Designing a Minibinder for an Asgard TIGR04076 Family Protein

The surface this binder covers is a helix and the long, aromatic-rich loop after it on a TIGR04076 family protein from the Asgard group. The binder has 87 residues and lays its second and third helices across this patch.

Target sequence: MAKVKVTVIKKFKSKDVFGEDYKNPKGEIIPECPVFQEGQVLISKDGEKPEGFCGFGWRTIQPEAMVLAFGGNFWESWTEPGTMYVACPDGIRPVCFKLERIEE

Starting binder: DEVEDLLDQLEAIATSDSQRSNTRAMRKMYRYYKRTGSLKMLALLLEAADKVQAYEENFQPMDEEQRRENRRLFRRLMRAIERELAQ

Modelled complex:
Amino acid sequence: MAKVKVTVIKKFKSKDVFGEDYKNPKGEIIPECPVFQEGQVLISKDGEKPEGFCGFGWRTIQPEAMVLAFGGNFWESWTEPGTMYVACPDGIRPVCFKLERIEE
Amino acid sequence: DEVEDLLDQLEAIATSDSQRSNTRAMRKMYRYYKRTGSLKMLALLLEAADKVQAYEENFQPMDEEQRRENRRLFRRLMRAIERELAQ
């Protein structure tokens, strides 16, 4: 089972989604994801959540990461072999990731 | 074995290297489940099959007959995995 490199390629601010900063019901501004930095690199070993990746996001993308780790190539003609692009399920301030199968 | 037979049929009708690679990856996931007894892996395989089918429907150049047969085999595959999970 190959390792999967995860790169944070883009963080969207809540104002990119709503046209203004999102305010929760308590009146607090929720501007962008606090977990990730653009350009950050994380490594998934044995299909497991990499350290520092959020559990909510990983649960959503783990099936794709697993297919990739076992040699699958979802996106013929759209990406290079061994590459996929996914997004976290956060509909307020989404984060986009690049997944890359890397040989060990 | 019903899951293995359906994966053989999916590989046989595949028209691209991507489809073959995805079918082979799913076979490795199934065999991992068979070797280890991991129900978590079998559940991930069910989710993977659904996602692979969706990607292939949207991005693979298939004619109408190829689409229909691919859809039929995936539907049967997912039902077979669901039956295995229910045991």
């Amino acid at each position: 089972m190959a390792k999967v490199k995860v790169t944070v390629i883009k963080k969207f601010k809540s104002k990119d989604v709503f046209g203004e900063d999102y305010k929760n019901p308590k009146g607090e501004i929720i501007p962008e994801c606090p977990v990730f930095q653009e350009g950050q690199v994380l490594i998934s070993k044995d299909g497991e959540k990499p350290e520092g990746f959020c559990g909510f996001g990983w649960r959503t993308i783990q099936p794709e990461a697993m297919v990739l780790a076992f040699g699958g190539n979802f996106w013929e003609s759209w990406t290079e072999p061994g590459t996929m692009y996914v997004a976290c399920p956060d509909g307020i301030r989404p984060v986009c990731f690049k997944l890359e199968r890397i040989e060990e | 074995d019903e899951v293995e037979d359906l994966l053989d049929q999916l590989e046989a009708i595949a028209t691209s290297d991507s489809q073959r690679s995805n079918t082979r990856a799913m076979r490795k996931m199934y065999r991992y489940y068979k070797r280890t007894g991991s129900l978590k892996m079998l559940a991930l395989l069910l989710e993977a099959a659904d996602k692979v089918q969706a990607y292939e429907e949207n991005f693979q150049p298939m004619d109408e007959e190829q689409r229909r047969e691919n859809r039929r085999l995936f539907r049967r595959l997912m039902r077979a995995i669901e039956r295995e999970l229910a045991q």

All structures and binding outcomes here come from computation, not measurement. Each round mutates the reference, meaning the best design so far, which at first is the starting binder. Mutated residues always belong to the binder.

1. What does A25->F do in helix 2, where alanine rests against target V67 and F70? The mutant is expected to be a weaker binder. Phenylalanine reaches target V67, G72 and F74, but binder S21 and N22 lose their hydrogen bonds to the backbone of target N73. The ring probably needs more room than this site offers.

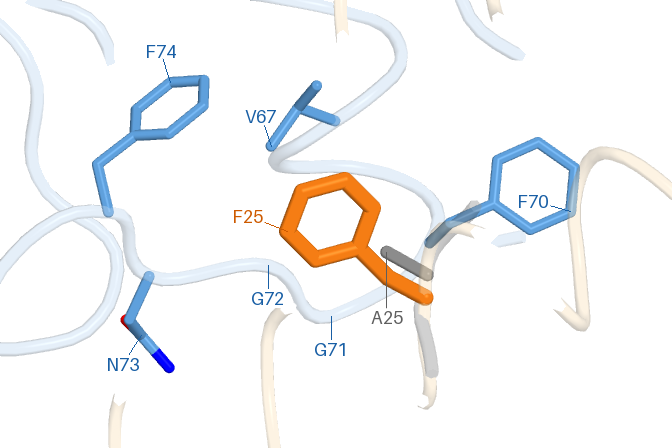
A25->F near target V67 and F70 to F74, with the old side chain gray, the new one orange and target residues blue. Here and below, any dashes link polar atoms that lie close in one sampled model; some don't hold up in repeat predictions, and the text doesn't count them.

2. How does D17->N + A25->E fare, with D17 only grazing target E76 and A25 lying on V67 and F70? A far weaker binder is expected. The model finds no reliable placement for it, so new contacts cannot be read. A charge against hydrophobic side chains is a plausible cause, although the mutations are not separated.

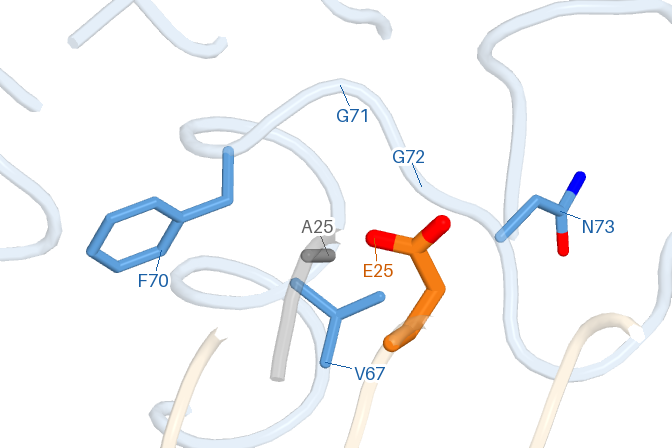
A25->E beside target V67, F70 and G72.

3. What follows from A25->D + A48->L, which replaces the same alanine and one in helix 3 that brushes target P63 and V67? This design is expected to be a far weaker binder. D25 meets target V67 and G72, L48 covers P63, V67 and F74, and binder S18 and N22 lose their bonds to target N73. Burying a carboxylate, crowding the interface, or both may be responsible.

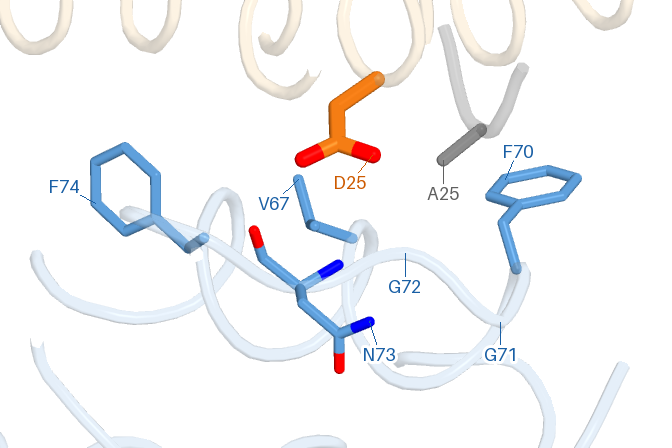
A25->D among target V67, F70, G72 and F74.

4. What about L44->I + E56->N in helix 3, where L44 touches target Q62 and P63 and E56 has no lasting partner? The result is expected to be a stronger binder and becomes the reference. I44 lies against target Q62 and M66, while N56 still makes no steady contact. Isoleucine's branching may fit the target helix better, but removing a negative charge could also contribute.

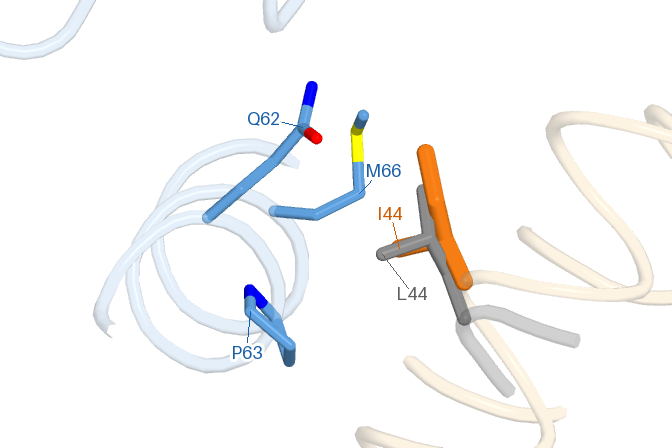
L44->I next to target Q62, P63 and M66.

5. What comes of S21->H + A48->F? In helix 2, S21 touches target G72 and bonds to the N73 backbone, while A48 skims P63 and V67. The pair is expected to make a far weaker binder. H21 bonds to target E76 instead, F48 meets V67 and F74, and binder S18 also loses its bond to target N73. The larger side chains may push the binder off the loop's backbone.

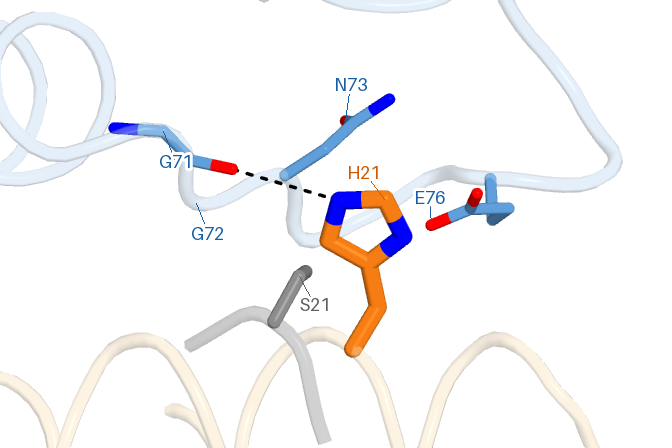
S21->H near target G72, N73 and E76.

6. How does helix 3 take K51->L + F59->L? K51 bonds to the target T60 backbone, lies along P63 and forms a salt bridge with E64, while F59 touches W78. Predicted binding is about the same, and the reference stays. L51 contacts target P63, E64 and F74, and L59 keeps W78 and adds a backbone hydrogen bond to S77. These gains may offset the lysine's lost polar contacts.

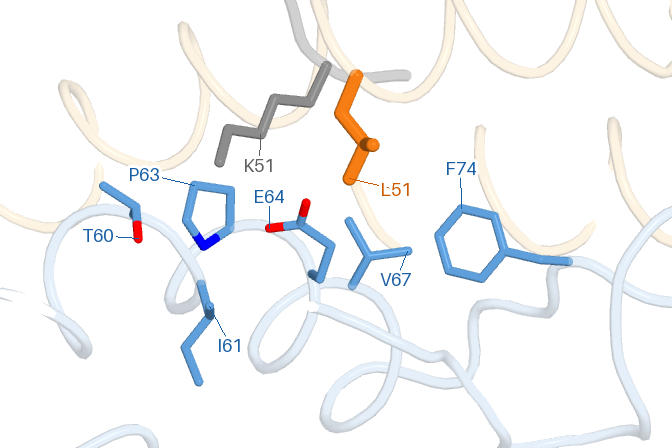
K51->L with target T60, P63, E64 and F74.

7. What happens with N22->V in helix 2, where asparagine touches target V67 and bonds to the N73 backbone? A stronger binder is expected, and the mutation is carried forward. Valine gives up that bond but nestles against target V67, G72 and F74, while binder Y55 gains a hydrogen bond to target E64 and contact with M84. A compact hydrophobic side chain seems to suit this largely nonpolar spot.

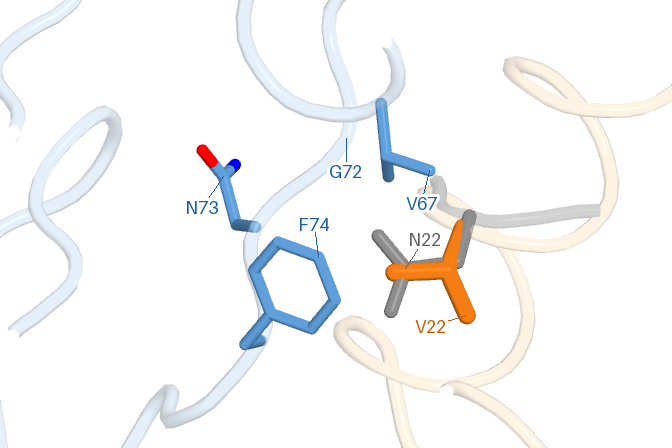
N22->V among target V67, G72, N73 and F74.

8. What does S18->R + K28->R do in helix 2? S18 hydrogen-bonds with target N73, F74 and E76, and K28 leans on F70. The new design is expected to be a stronger binder and takes over as the reference. R18 stretches along target N73 to E76 and P81, bonding to the backbones of F74 and T79, while R28 adds a bond to the F70 backbone. Arginine's reach and multiple donors probably suit these backbone carbonyls, though neither mutation is tested alone here.

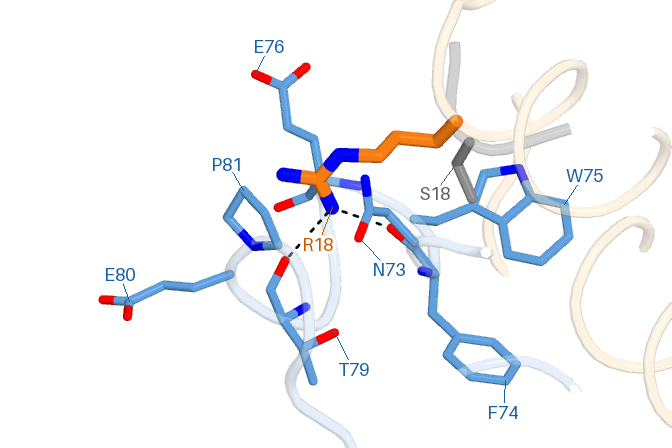
S18->R beside target N73 to E76, T79 and P81.

9. What of R18->A + K51->R, with R18 spread along the target loop and K51 engaging target T60, P63 and E64? This is expected to be a weaker binder. R51 reproduces the lysine's contacts, whereas A18 touches only target W75 and E76 and makes no hydrogen bonds. That points to position 18 as the likelier source of the loss.

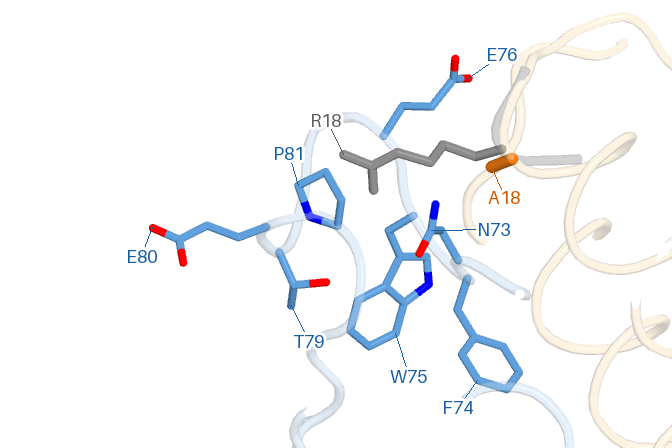
R18->A near target F74, W75, E76 and T79.

10. How does R28->V fare, given that arginine lies on target F70 and bonds to its backbone? On its own, it is expected to give a far weaker binder. Valine still touches F70 but cannot make the bond, and binder R18 and Y32 lose contact with target F74 and M1, respectively. A long hydrogen-bond donor appears to help hold helix 2 in place.

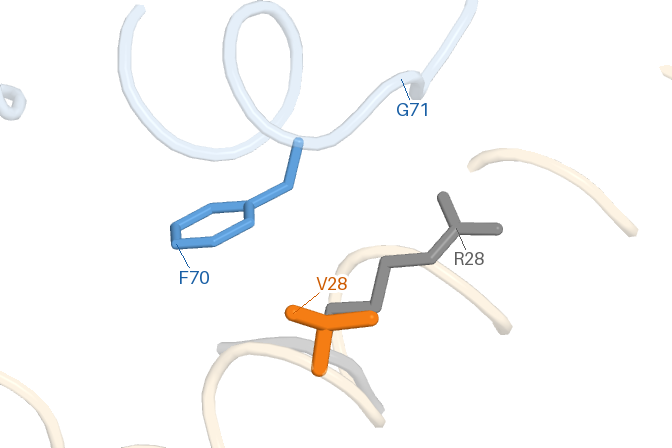
R28->V beside target F70 and G71.

11. What results from K40->S + Q60->G? K40 in helix 3 forms a salt bridge with target E48, and Q60, in the following loop, touches and hydrogen-bonds to target W75. The expectation is a weaker binder. Neither replacement keeps a steady contact, and binder R18 loses target T79 and P81. Either missing interaction could matter, and glycine may also loosen the binder's loop.

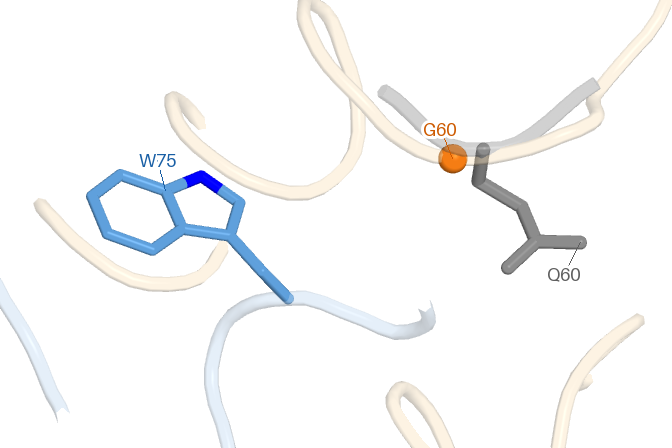
Q60->G near target W75.

12. What does Y55->F change in helix 3, where tyrosine bonds to target E64 and sits among F74, W75 and M84? The mutant is expected to be a weaker binder. Its ring keeps target F74 and W75 but loses E64 and M84. Since only a hydroxyl is removed, that group probably both supplies a useful bond and positions the ring.

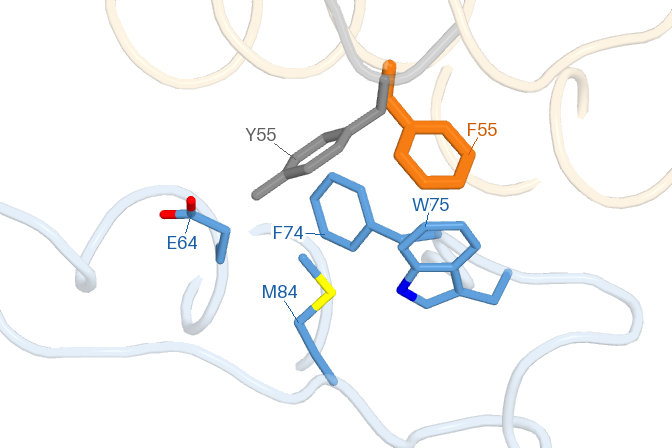
Y55->F among target E64, F74, W75 and M84.

13. What does V22->N do, now that valine's contact is with target V67? A far weaker binder is expected. Asparagine regains its bond to the target N73 backbone but leaves V67, while binder R18 and Y55 lose their bonds to target F74 and E64, respectively. As in round 7, valine seems to support a fit that benefits other binder residues.

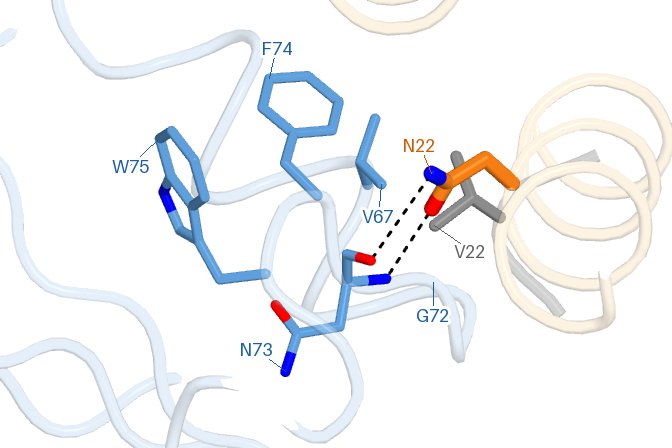
V22->N with target V67, G72, N73 and F74.

14. How about K51->E + F59->W, where K51 pairs with target E64 and F59 contacts W75, S77 and W78? Together they are expected to make a far weaker binder. E51 puts a negative charge beside target E64, and W59 retains only W78. Repulsion is the likely problem, though the larger ring may add to it.

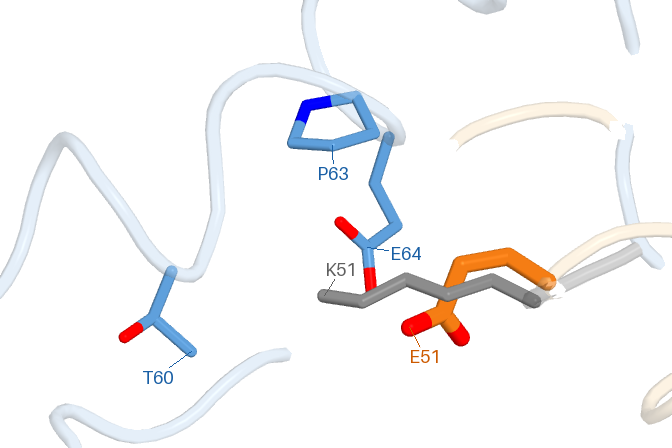
K51->E beside target T60, P63 and E64.

15. What is the effect of N56->K in helix 3, where asparagine now touches target W75? The design is expected to be a comparable binder, and the reference keeps N56. Lysine touches the same tryptophan and no other contacts shift, which suggests some tolerance at this position.

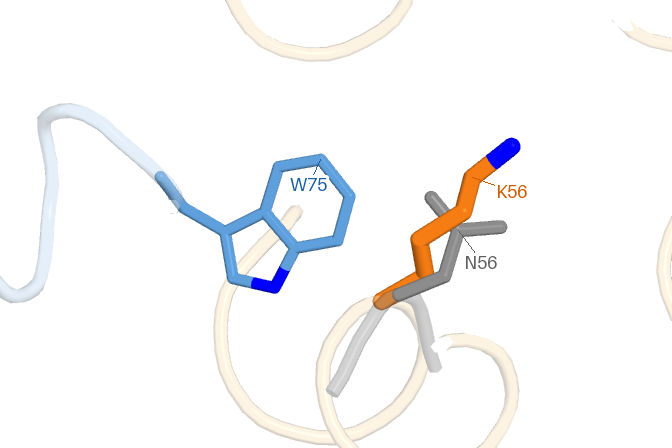
N56->K next to target W75.

16. What does Q60->E do where glutamine lies against target W75 and bonds to it? It is expected to yield a weaker binder. Glutamate finds no lasting partner, and binder R18 loses target N73, T79 and P81. The two side chains are similar in shape, so the charge may be unwelcome near this acidic target loop.

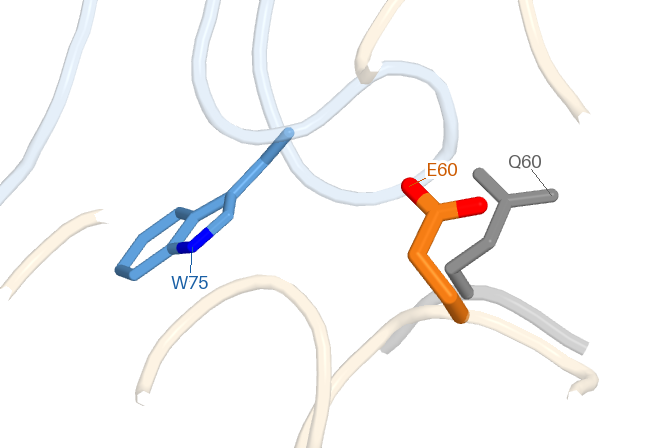
Q60->E near target W75.

17. What comes of E47->Y + K51->W in helix 3, with E47 on target P63 and K51 engaging T60, P63 and E64? This variant is expected to be a far weaker binder. Y47 stays on target P63, while W51 bonds to E64 and reaches F74, W75 and M84. These are also the partners of binder Y55, which loses its E64 bond, so tryptophan may be competing for the tyrosine's place.

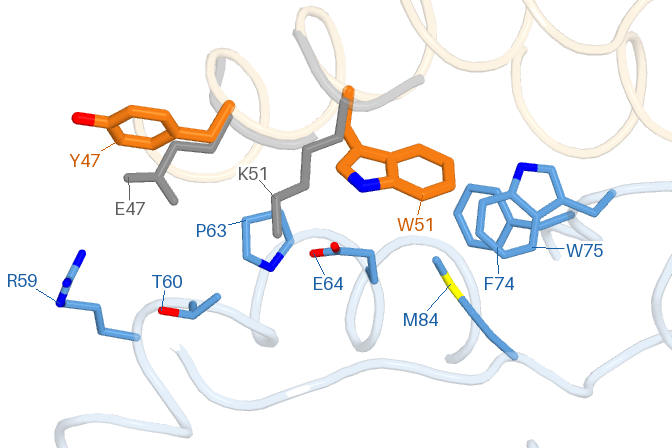
E47->Y + K51->W with target P63, E64, F74, W75 and M84.

18. How does K51->Q + N56->L compare, given the lysine's bonds to target T60 and E64 and the asparagine's contact with W75? A weaker binder is expected. L56 keeps target W75, but Q51 merely touches E64. Glutamine may offer neither lysine's charge nor the hydrophobic contact of leucine in round 6, although L56 cannot be ruled out.

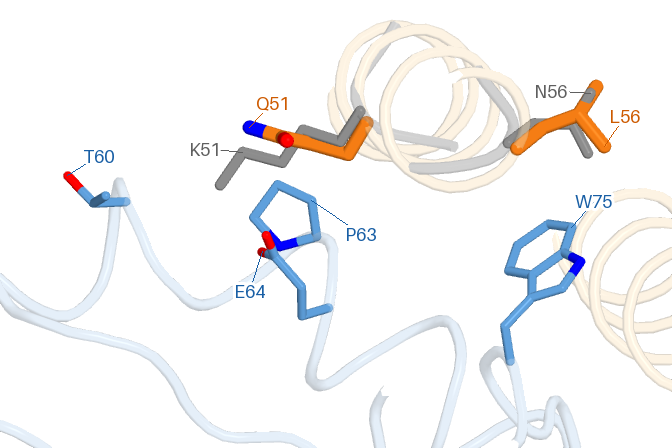
K51->Q + N56->L near target T60, P63, E64 and W75.

19. What happens with V22->Y + A25->Y, where both old residues touch target V67 and A25 also meets F70? The design is expected to be a far weaker binder. No dependable bound arrangement emerges, so there are no contacts to explain it. Two large rings a helical turn apart probably cannot fit here.

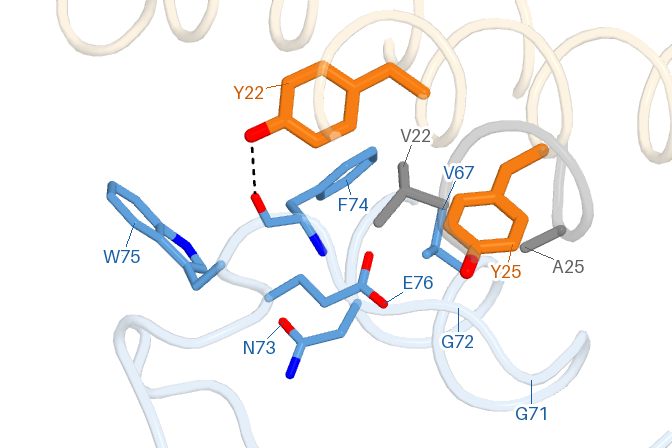
V22->Y + A25->Y beside target V67 and G71 to E76.

The best design is the reference set in round 8, carrying S18->R + N22->V + K28->R + L44->I + E56->N. It is expected to be a far stronger binder than the starting design, and its interface is modelled with confidence.

Final binder: DEVEDLLDQLEAIATSDRQRSVTRAMRRMYRYYKRTGSLKMLAILLEAADKVQAYNENFQPMDEEQRRENRRLFRRLMRAIERELAQ

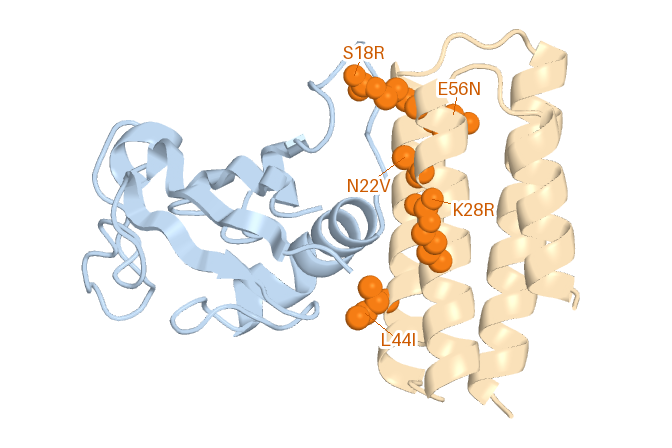
The final complex, with the target pale blue, the binder pale orange and side chains that differ from the start as orange spheres.

On binder helix 2, the predictions favor small nonpolar residues flanked by long hydrogen-bond donors. V22 and A25 sit against target V67, while R18 and R28 reach the target backbone at F74, T79 and F70. Binder M29, Y32, M41 and I44 together cover the hydrophobic patch around target M66 and F70, though only position 44 of these is varied.

On helix 3 and its loop, the predictions favor tyrosine at 55, with its hydroxyl on target E64, and lysine at 51 beside the same glutamate. Leucine at 51 does about as well when paired with leucine at 59. They also favor keeping glutamine at 60 against target W75, while position 56 accepts asparagine or lysine.

The changes to avoid, by these predictions, are bulk or negative charge at binder position 25, asparagine at 22, valine at 28 and glutamate at 51 or 60. Larger residues at 21, 22 and 48 and tryptophan at 51 also look unfavorable, although that evidence comes only from paired mutations.